The site on this fumarylacetoacetate hydrolase family protein from Enterobacterales posed a mixed chemical problem. It combined nonpolar side chains, backbone groups available for hydrogen bonding, and a short helix bearing both positive and negative charge. A minibinder had to accommodate all of these on one small surface.

Target sequence: MFVRFPDSLTAHSAELCKPESSNEFDYEGELAVIMGKHASNVSCDNALQYVAGYSCFMDGSVRDMQYTWFTSGKNWQRTGAFGPWMVTRDEIENPQTLSINTWLNGQRVQHDSTQNMVRSVAELIAYISRFSPLNPGDVIITGSPGGVGKKRTPPLFMQEGDTIEVEISGIGRLSNRVAGLRMIESLHS

Starting binder sequence: QAILTIELREEGKPPRTFDLLIEDDSEVIFVAEDDDYVIFRVDKLAPGGPFEIRLRKGREIRFRIRR

This is the structural model for those sequences.
């Protein structure tokens, strides 16, 4: 099921919000693909022509509250981040040749290559476009490499005050501070 | 809503174009540059708010907005 990206996203250098009640706020560094043309039933061979560009994505994931993440209209859930910028597709002729790294407080927690993706960017676009038209500006999140915190021994999760970063070769380095999202009465409204 | 077209022109090559969906009153704003790159912001990308684009220098860059 698709997440409403605008409602759950924050910018590079802004705060990534950990729900106060979660003990399993996990990192997932991913390549983001931004669509640049309307795509419906496109072939894998033609799929990359429809791309506007690429960016880094932190797909912050609440492992212990997964079913509550997908409620519509929750624009104060800043659990994902996107940036620092889009690089246009002409700068990256082959998106399957990129290194991807995730750092938590300066420690590298994920390291892989997009060549190891289960489905390539082209395959993802072709697949999705068969059952859902893709519009200019739509974002495809391509999946995270191994090393997510839930799968580590012992498990490793993001905490308030942490810095989480995603760097992809040819694109840049997305960086966010993890902050708490608390259920509190509005004292300043 | 409107469509922002980014067009990149290099001598001896066909133009490359990319579209983004934007709000009707969105603007393309210069943010920064260095020796190799220039950065622009689209202040009202639809959906999702402001969005930055890094573009390699040495090419003619055009922005066009159509409804």
């Amino acid at each position: 099921m698709f997440v409403r990206f605008p409602d759950s996203l924050t910018a590079h250098s802004a705060e990534l919000c950990k729900p106060e009640s979660s003990n399993e706020f996990d990192y997932e560094g991913e390549l983001a693909v931004i669509m640049g043309k309307h795509a419906s039933n496109v072939s894998c061979d033609n799929a990359l022509q429809y791309v506007a560009g690429y960016s880094c994505f932190m797909d912050g994931s609440v492992r212990d509250m997964q079913y509550t993440w997908f409620t519509s209209g929750k624009n104060w859930q800043r659990t994902g981040a996107f940036g620092p910028w889009m690089v246009t597709r002409d700068e990256i002729e082959n998106p399957q040749t990129l290194s991807i790294n995730t750092w938590l407080n300066g420690q590298r927690v994920q390291h892989d290559s997009t060549q190891n993706m289960v489905r390539s960017v082209a395959e993802l676009i072709a697949y999705i476009s068969r059952f859902s038209p893709l519009n200019p500006g739509d974002v495809i999140i391509t999946g995270s490499p191994g090393g997510v915190g839930k799968k580590r021994t012992p498990p490793l999760f993001m905490q308030e005050g942490d810095t989480i970063e995603v760097e992809i070769s040819g694109i840049g380095r997305l960086s966010n501070r993890v902050a708490g999202l608390r259920m509190i009465e509005s004292l300043h409204s | 809503q409107a469509i922002l077209t980014i067009e990149l022109r290099e001598e001896g090559k066909p133009p490359r174009t990319f579209d983004l969906l934007i709000e009707d009153d969105s603007e393309v704003i210069f943010v920064a540059e260095d020796d190799d790159y220039v950065i622009f912001r689209v202040d009202k990308l639809a959906p999702g708010g402001p969005f930055e684009i890094r573009l390699r220098k040495g090419r003619e860059i055009r922005f066009r907005i159509r409804r």

Binding was never measured, and every structure and outcome below came from computational prediction.

## Mutant 1: position 17

Isoleucine in place of the binder's Thr17 was predicted to be harmless. On strand 2, threonine had only grazed the target's Lys37, and isoleucine found no lasting partner. The starting binder remained the best design so far.

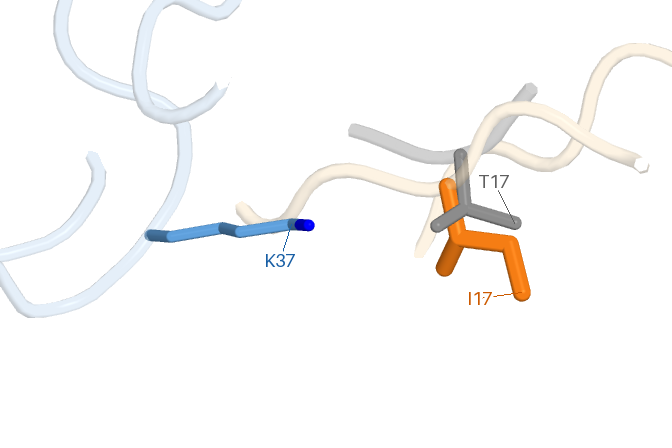
Isoleucine in place of Thr17 near target Lys37, with the old side chain gray, the new one orange and target residues blue. Each close-up shows one of several predicted models, with close polar atoms joined by dashes; some don't hold up in repeat predictions, and the text doesn't count them.

## Mutant 2: positions 16 and 54

Glycine in place of Arg16, with lysine in place of Arg54, left predicted affinity about the same. On strand 2, glycine removed a positive charge near target Arg89 but gave up contact with target Asp90. On strand 5, lysine still lay against target Trp85 and kept the backbone hydrogen bond with Met86, while losing arginine's bond to the Gly170 backbone. Gains and losses may have cancelled, and neither swap was kept.

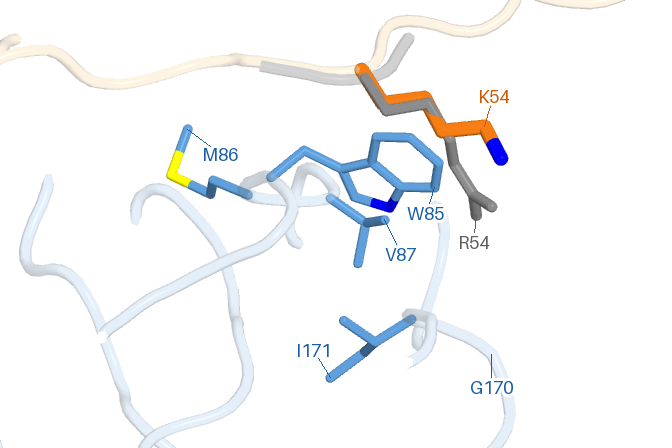
Lysine in place of Arg54, with target Trp85, Met86 and Gly170.

## Mutant 3: position 16

With valine in place of Arg16, predicted affinity increased greatly. Arginine had touched target Asp90 while holding a like charge near target Arg89; valine rested against both. The binder's Thr17 also gained a backbone hydrogen bond to Arg89.

Glycine had removed the same charge without a net gain, albeit alongside another swap, so relief of repulsion was probably only part of the explanation. Valine's branched side chain plausibly added packing and steadied the strand. This became the best design so far.

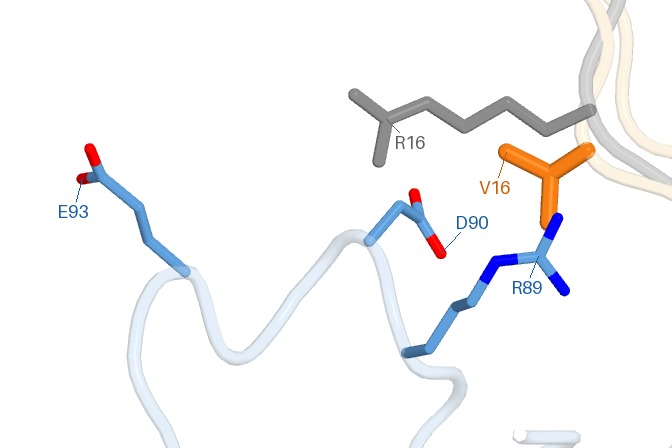
Valine in place of Arg16, with target Arg89, Asp90 and Glu93.

## Mutant 4: position 52

Alanine in place of Glu52 was computed to be neutral and was not retained. Both residues on strand 5 touched target Trp85 and paired with the backbone of target Met86, suggesting that the long acidic side chain contributed little.

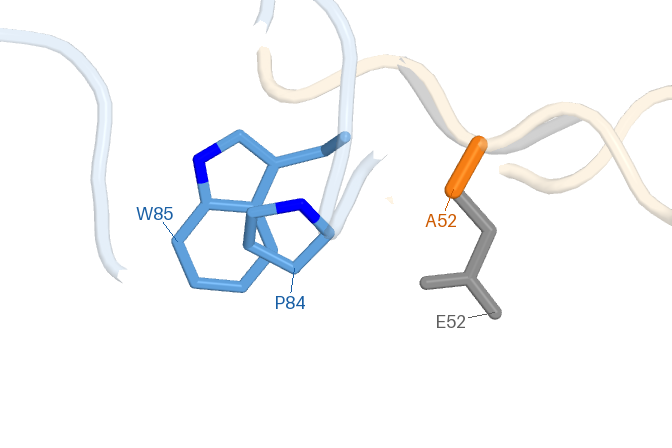
Alanine in place of Glu52, beside target Pro84 and Trp85.

## Mutant 5: position 45

Tryptophan in place of Leu45 was expected to leave affinity essentially unchanged. This loop leucine had made no stable contact, whereas tryptophan reached the target's Phe82, Gly137 and Val139. The contacts did not explain why the extra packing brought no benefit. Leucine stayed.

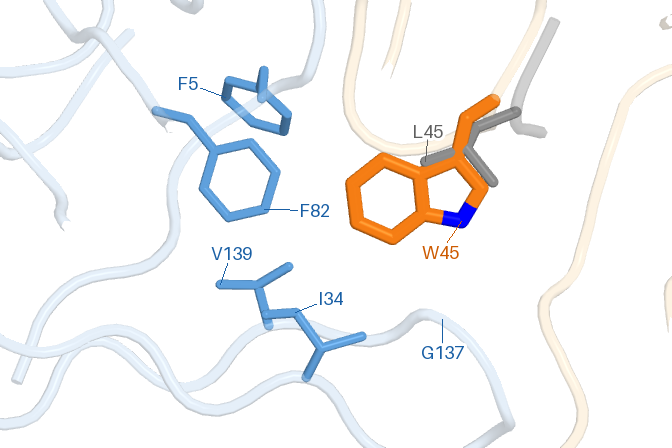
Tryptophan in place of Leu45, with target Phe82, Gly137 and Val139.

## Mutant 6: positions 47 and 52

A mutant with serine in place of Pro47 and aspartate in place of Glu52 outperformed the best design so far in silico. The loop proline had lacked a persistent contact in that design, and serine only brushed target Pro6 and Gly137. Aspartate reproduced glutamate's contacts with target Trp85 and Met86. These small differences offered no clear explanation, and neither swap could be credited alone. Both were carried forward.

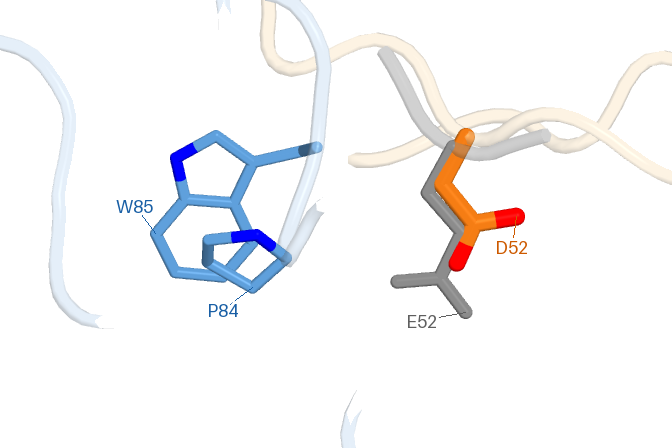
Aspartate in place of Glu52, beside target Pro84 and Trp85.

## Mutant 7: position 18

Tryptophan in place of Phe18 was predicted to be harmful. From strand 2, either ring contacted the target's Gly36, Ala52, Met86 and Thr88, so no lost partner accounted for the decline. The bulkier indole may have fitted this largely nonpolar patch less comfortably. Phenylalanine was retained.

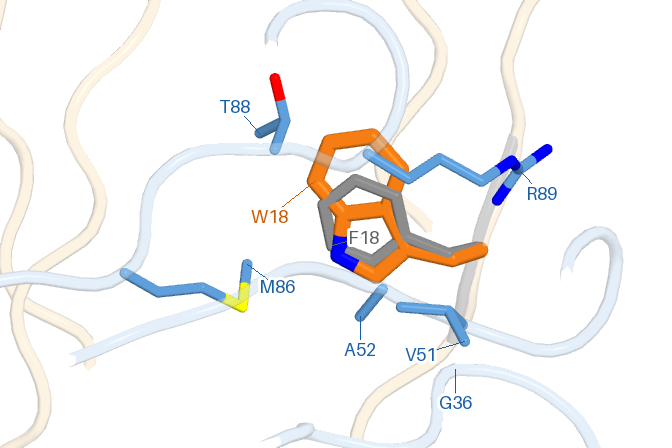
Tryptophan in place of Phe18, among target Gly36, Ala52, Met86 and Thr88.

## Mutant 8: positions 18 and 56

Glutamine in place of Phe18, together with aspartate in place of Arg56, was computed to be highly unfavorable. The binder could not be placed reliably, leaving its new contacts unknown. Glutamine removed the ring that had covered target Ala52 and Met86, and aspartate put a negative charge on strand 5 where arginine had skimmed target Glu91. Either could have contributed, and both were dropped.

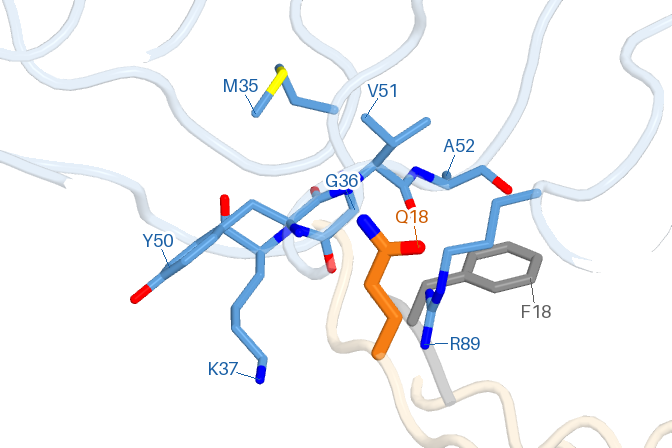
Glutamine in place of Phe18, overlaid on the earlier design's pose near target Gly36, Ala52 and Arg89.

## Mutant 9: positions 18 and 20

Predicted affinity decreased sharply with valine in place of both Phe18 and Leu20. Val18 still reached target Ala52 and Thr88 but lost Gly36 and Met86. Farther along strand 2, Leu20 had lightly touched target Ile34, Met35, Ala52, Pro136 and Gly137, whereas Val20 only grazed Met86. Shrinking both side chains probably left this region underfilled. The pair was discarded.

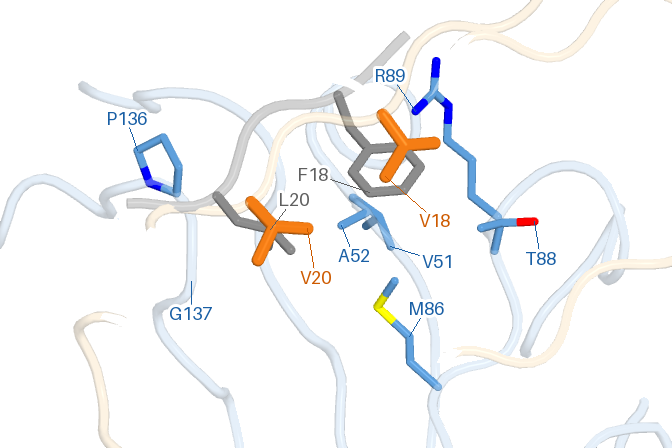
Valine in place of Phe18 and Leu20, with target Ala52, Met86, Thr88 and Pro136.

## Mutant 10: position 51

Leucine in place of Phe51 was expected to enhance affinity substantially. On strand 5, leucine kept contact with target Phe82 and Met86 and gave up Ile34, so the contacts alone did not explain the gain. A smaller, more adaptable nonpolar side chain may have let the strand settle better. This became the best design so far.

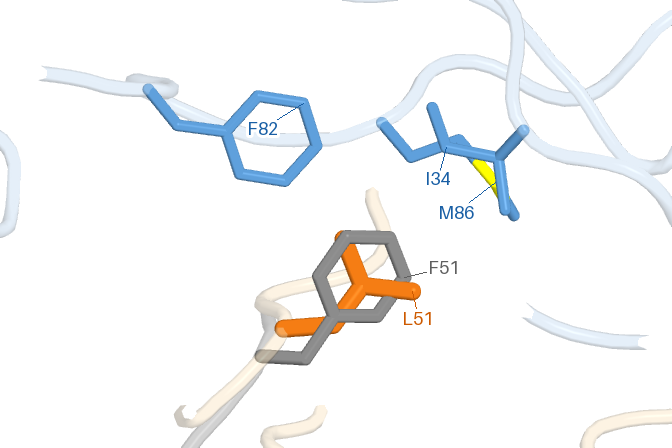
Leucine in place of Phe51, with target Ile34, Phe82 and Met86.

## Mutant 11: positions 19 and 51

Glutamate in place of Asp19, combined with phenylalanine in place of Leu51, underperformed in silico. On strand 2, glutamate preserved the backbone hydrogen bond with target Gly36 and the contact with Pro136. Phenylalanine regained target Ile34, but it reversed the preceding favorable swap and was therefore the likelier cause. Neither was kept.

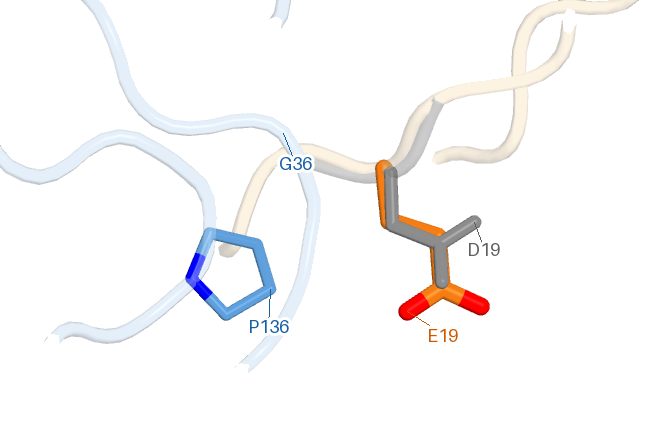
Glutamate in place of Asp19, beside target Gly36 and Pro136.

## Mutant 12: positions 54 and 55

Leucine in place of Arg54 and phenylalanine in place of Leu55 were together predicted to be harmless. Leu54 kept arginine's contacts with target Trp85 and Met86 and added Val87, while Phe55 leaned more fully on target Thr88. More nonpolar contact along strand 5 brought no evident advantage, and the swaps were set aside.

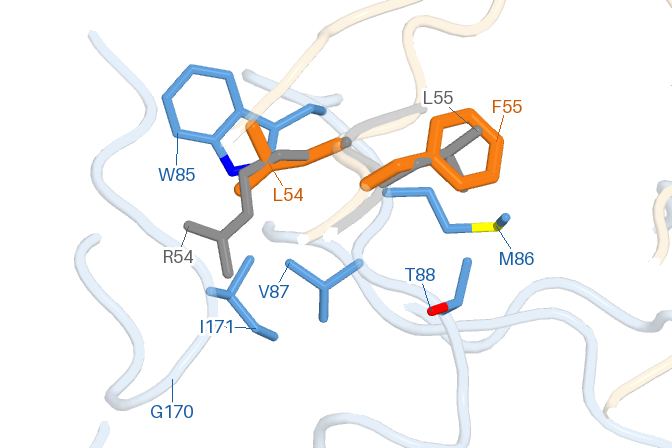
Leucine in place of Arg54 and phenylalanine in place of Leu55, along target Trp85, Met86, Val87 and Thr88.

## Mutant 13: positions 17 and 52

With glutamate in place of Thr17 and tyrosine in place of Asp52, predicted affinity held steady. Glu17 maintained the backbone hydrogen bond to target Arg89, and Tyr52 still met target Trp85 and paired with Met86. Reliance on backbone bonding could explain this tolerance. The best design so far was unchanged.

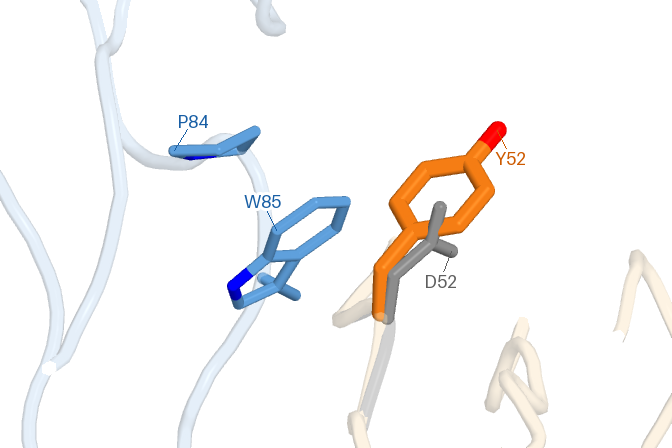
Tyrosine in place of Asp52, beside target Pro84 and Trp85.

## Mutant 14: positions 18 and 19

Valine in place of Phe18, with glutamate in place of Asp19, was expected to reduce affinity. Valine retained target Ala52 but lost Gly36, Met86 and Thr88, while glutamate matched aspartate's contacts. The missing ring seemed the more probable cause, although it was not tested alone. Both swaps were dropped.

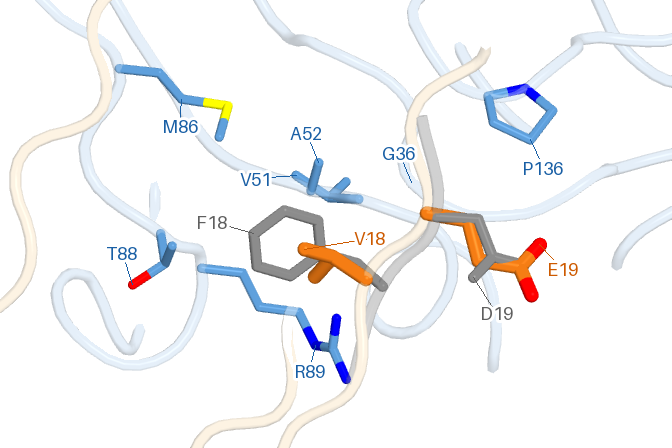
Valine in place of Phe18 and glutamate in place of Asp19, with target Gly36, Ala52, Met86, Thr88 and Pro136.

## Mutant 15: position 53

Serine in place of Ile53 was predicted to be very harmful. Isoleucine on strand 5 had rested against target Met86, and the mutant yielded no trustworthy binding arrangement. A small polar side chain presumably could not supply that nonpolar packing and may also have destabilized the strand. Isoleucine stayed.

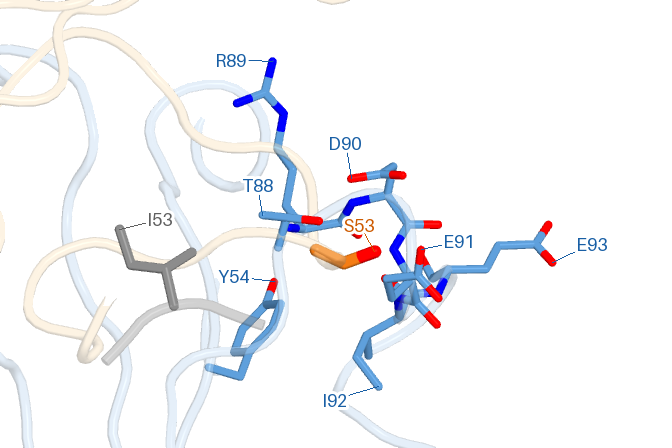
Serine in place of Ile53, superimposed on the earlier design's pose with target Thr88, Arg89, Asp90 and Glu91.

## Mutant 16: positions 19 and 39

Glutamate in place of Asp19, plus valine in place of Ile39, was computed to be neutral. Glutamate again preserved the interactions with target Gly36 and Pro136, and valine on strand 4 still reached target Trp85. Neither was adopted, but the result suggested that the earlier losses with Glu19 came from its companion swaps.

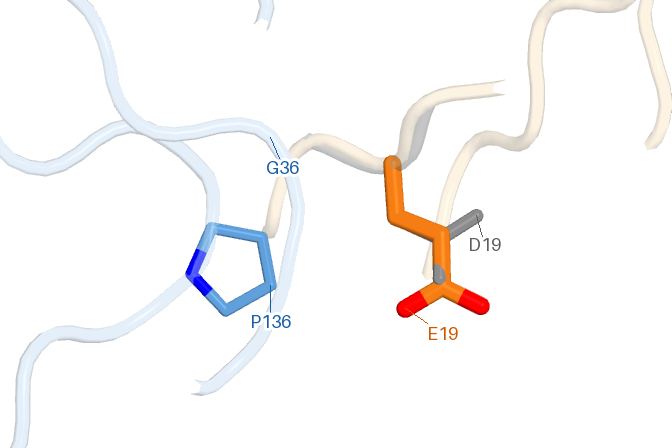
Glutamate in place of Asp19, near target Gly36 and Pro136.

## Mutant 17: position 19

Alanine in place of Asp19 performed about as well in silico as the best design so far. The backbone bond with target Gly36 and the contact with Pro136 both survived, implying that the carboxylate was dispensable. The swap was not carried forward.

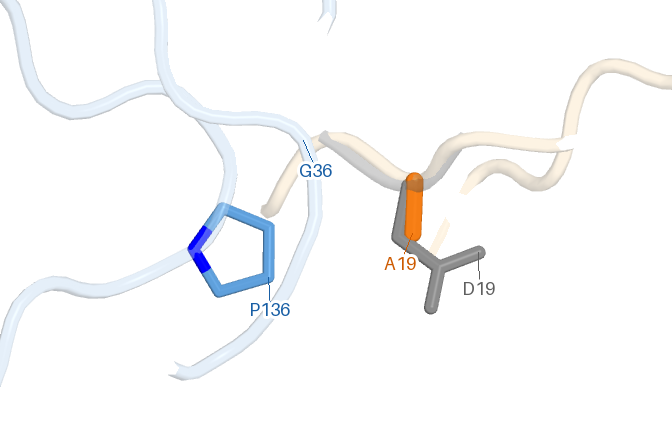
Alanine in place of Asp19, near target Gly36 and Pro136.

## What the predictions favored

The best design overall was mutant 10, which far outperformed the start in silico. It carried valine in place of Arg16, serine in place of Pro47, leucine in place of Phe51 and aspartate in place of Glu52.

Final binder sequence: QAILTIELREEGKPPVTFDLLIEDDSEVIFVAEDDDYVIFRVDKLASGGPLDIRLRKGREIRFRIRR

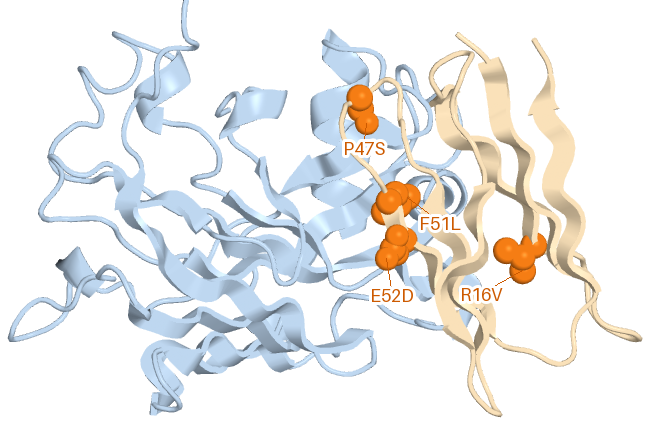
The whole final complex, with the target pale blue, the binder pale orange and side chains that differ from the start as orange spheres.

The predictions favored a binder whose strands 2 and 5 hydrogen-bonded to the target backbone at Gly36, Pro136 and Met86, supported by nonpolar side chains of suitable size. On the binder, that meant phenylalanine at 18 over target Ala52 and Met86, leucine at 51 beside target Phe82, and isoleucine at 53 against target Met86. At the target's charged helix, uncharged valine at binder position 16 suited Arg89 and Asp90. The binder's Arg56 formed a salt bridge with target Glu91, and its Arg59 with Asp90 and Glu91, though their individual value was untested.

Binder positions 17, 19, 52 and 54, which bonded through their backbones, accepted varied side chains, and Ser47 and Asp52 were shown to be favorable only as a pair. Added bulk at 45 or 55 brought no computed gain. The predictions disfavored arginine at 16, phenylalanine at 51, serine at 53, and every mutant that made position 18 larger, smaller or polar.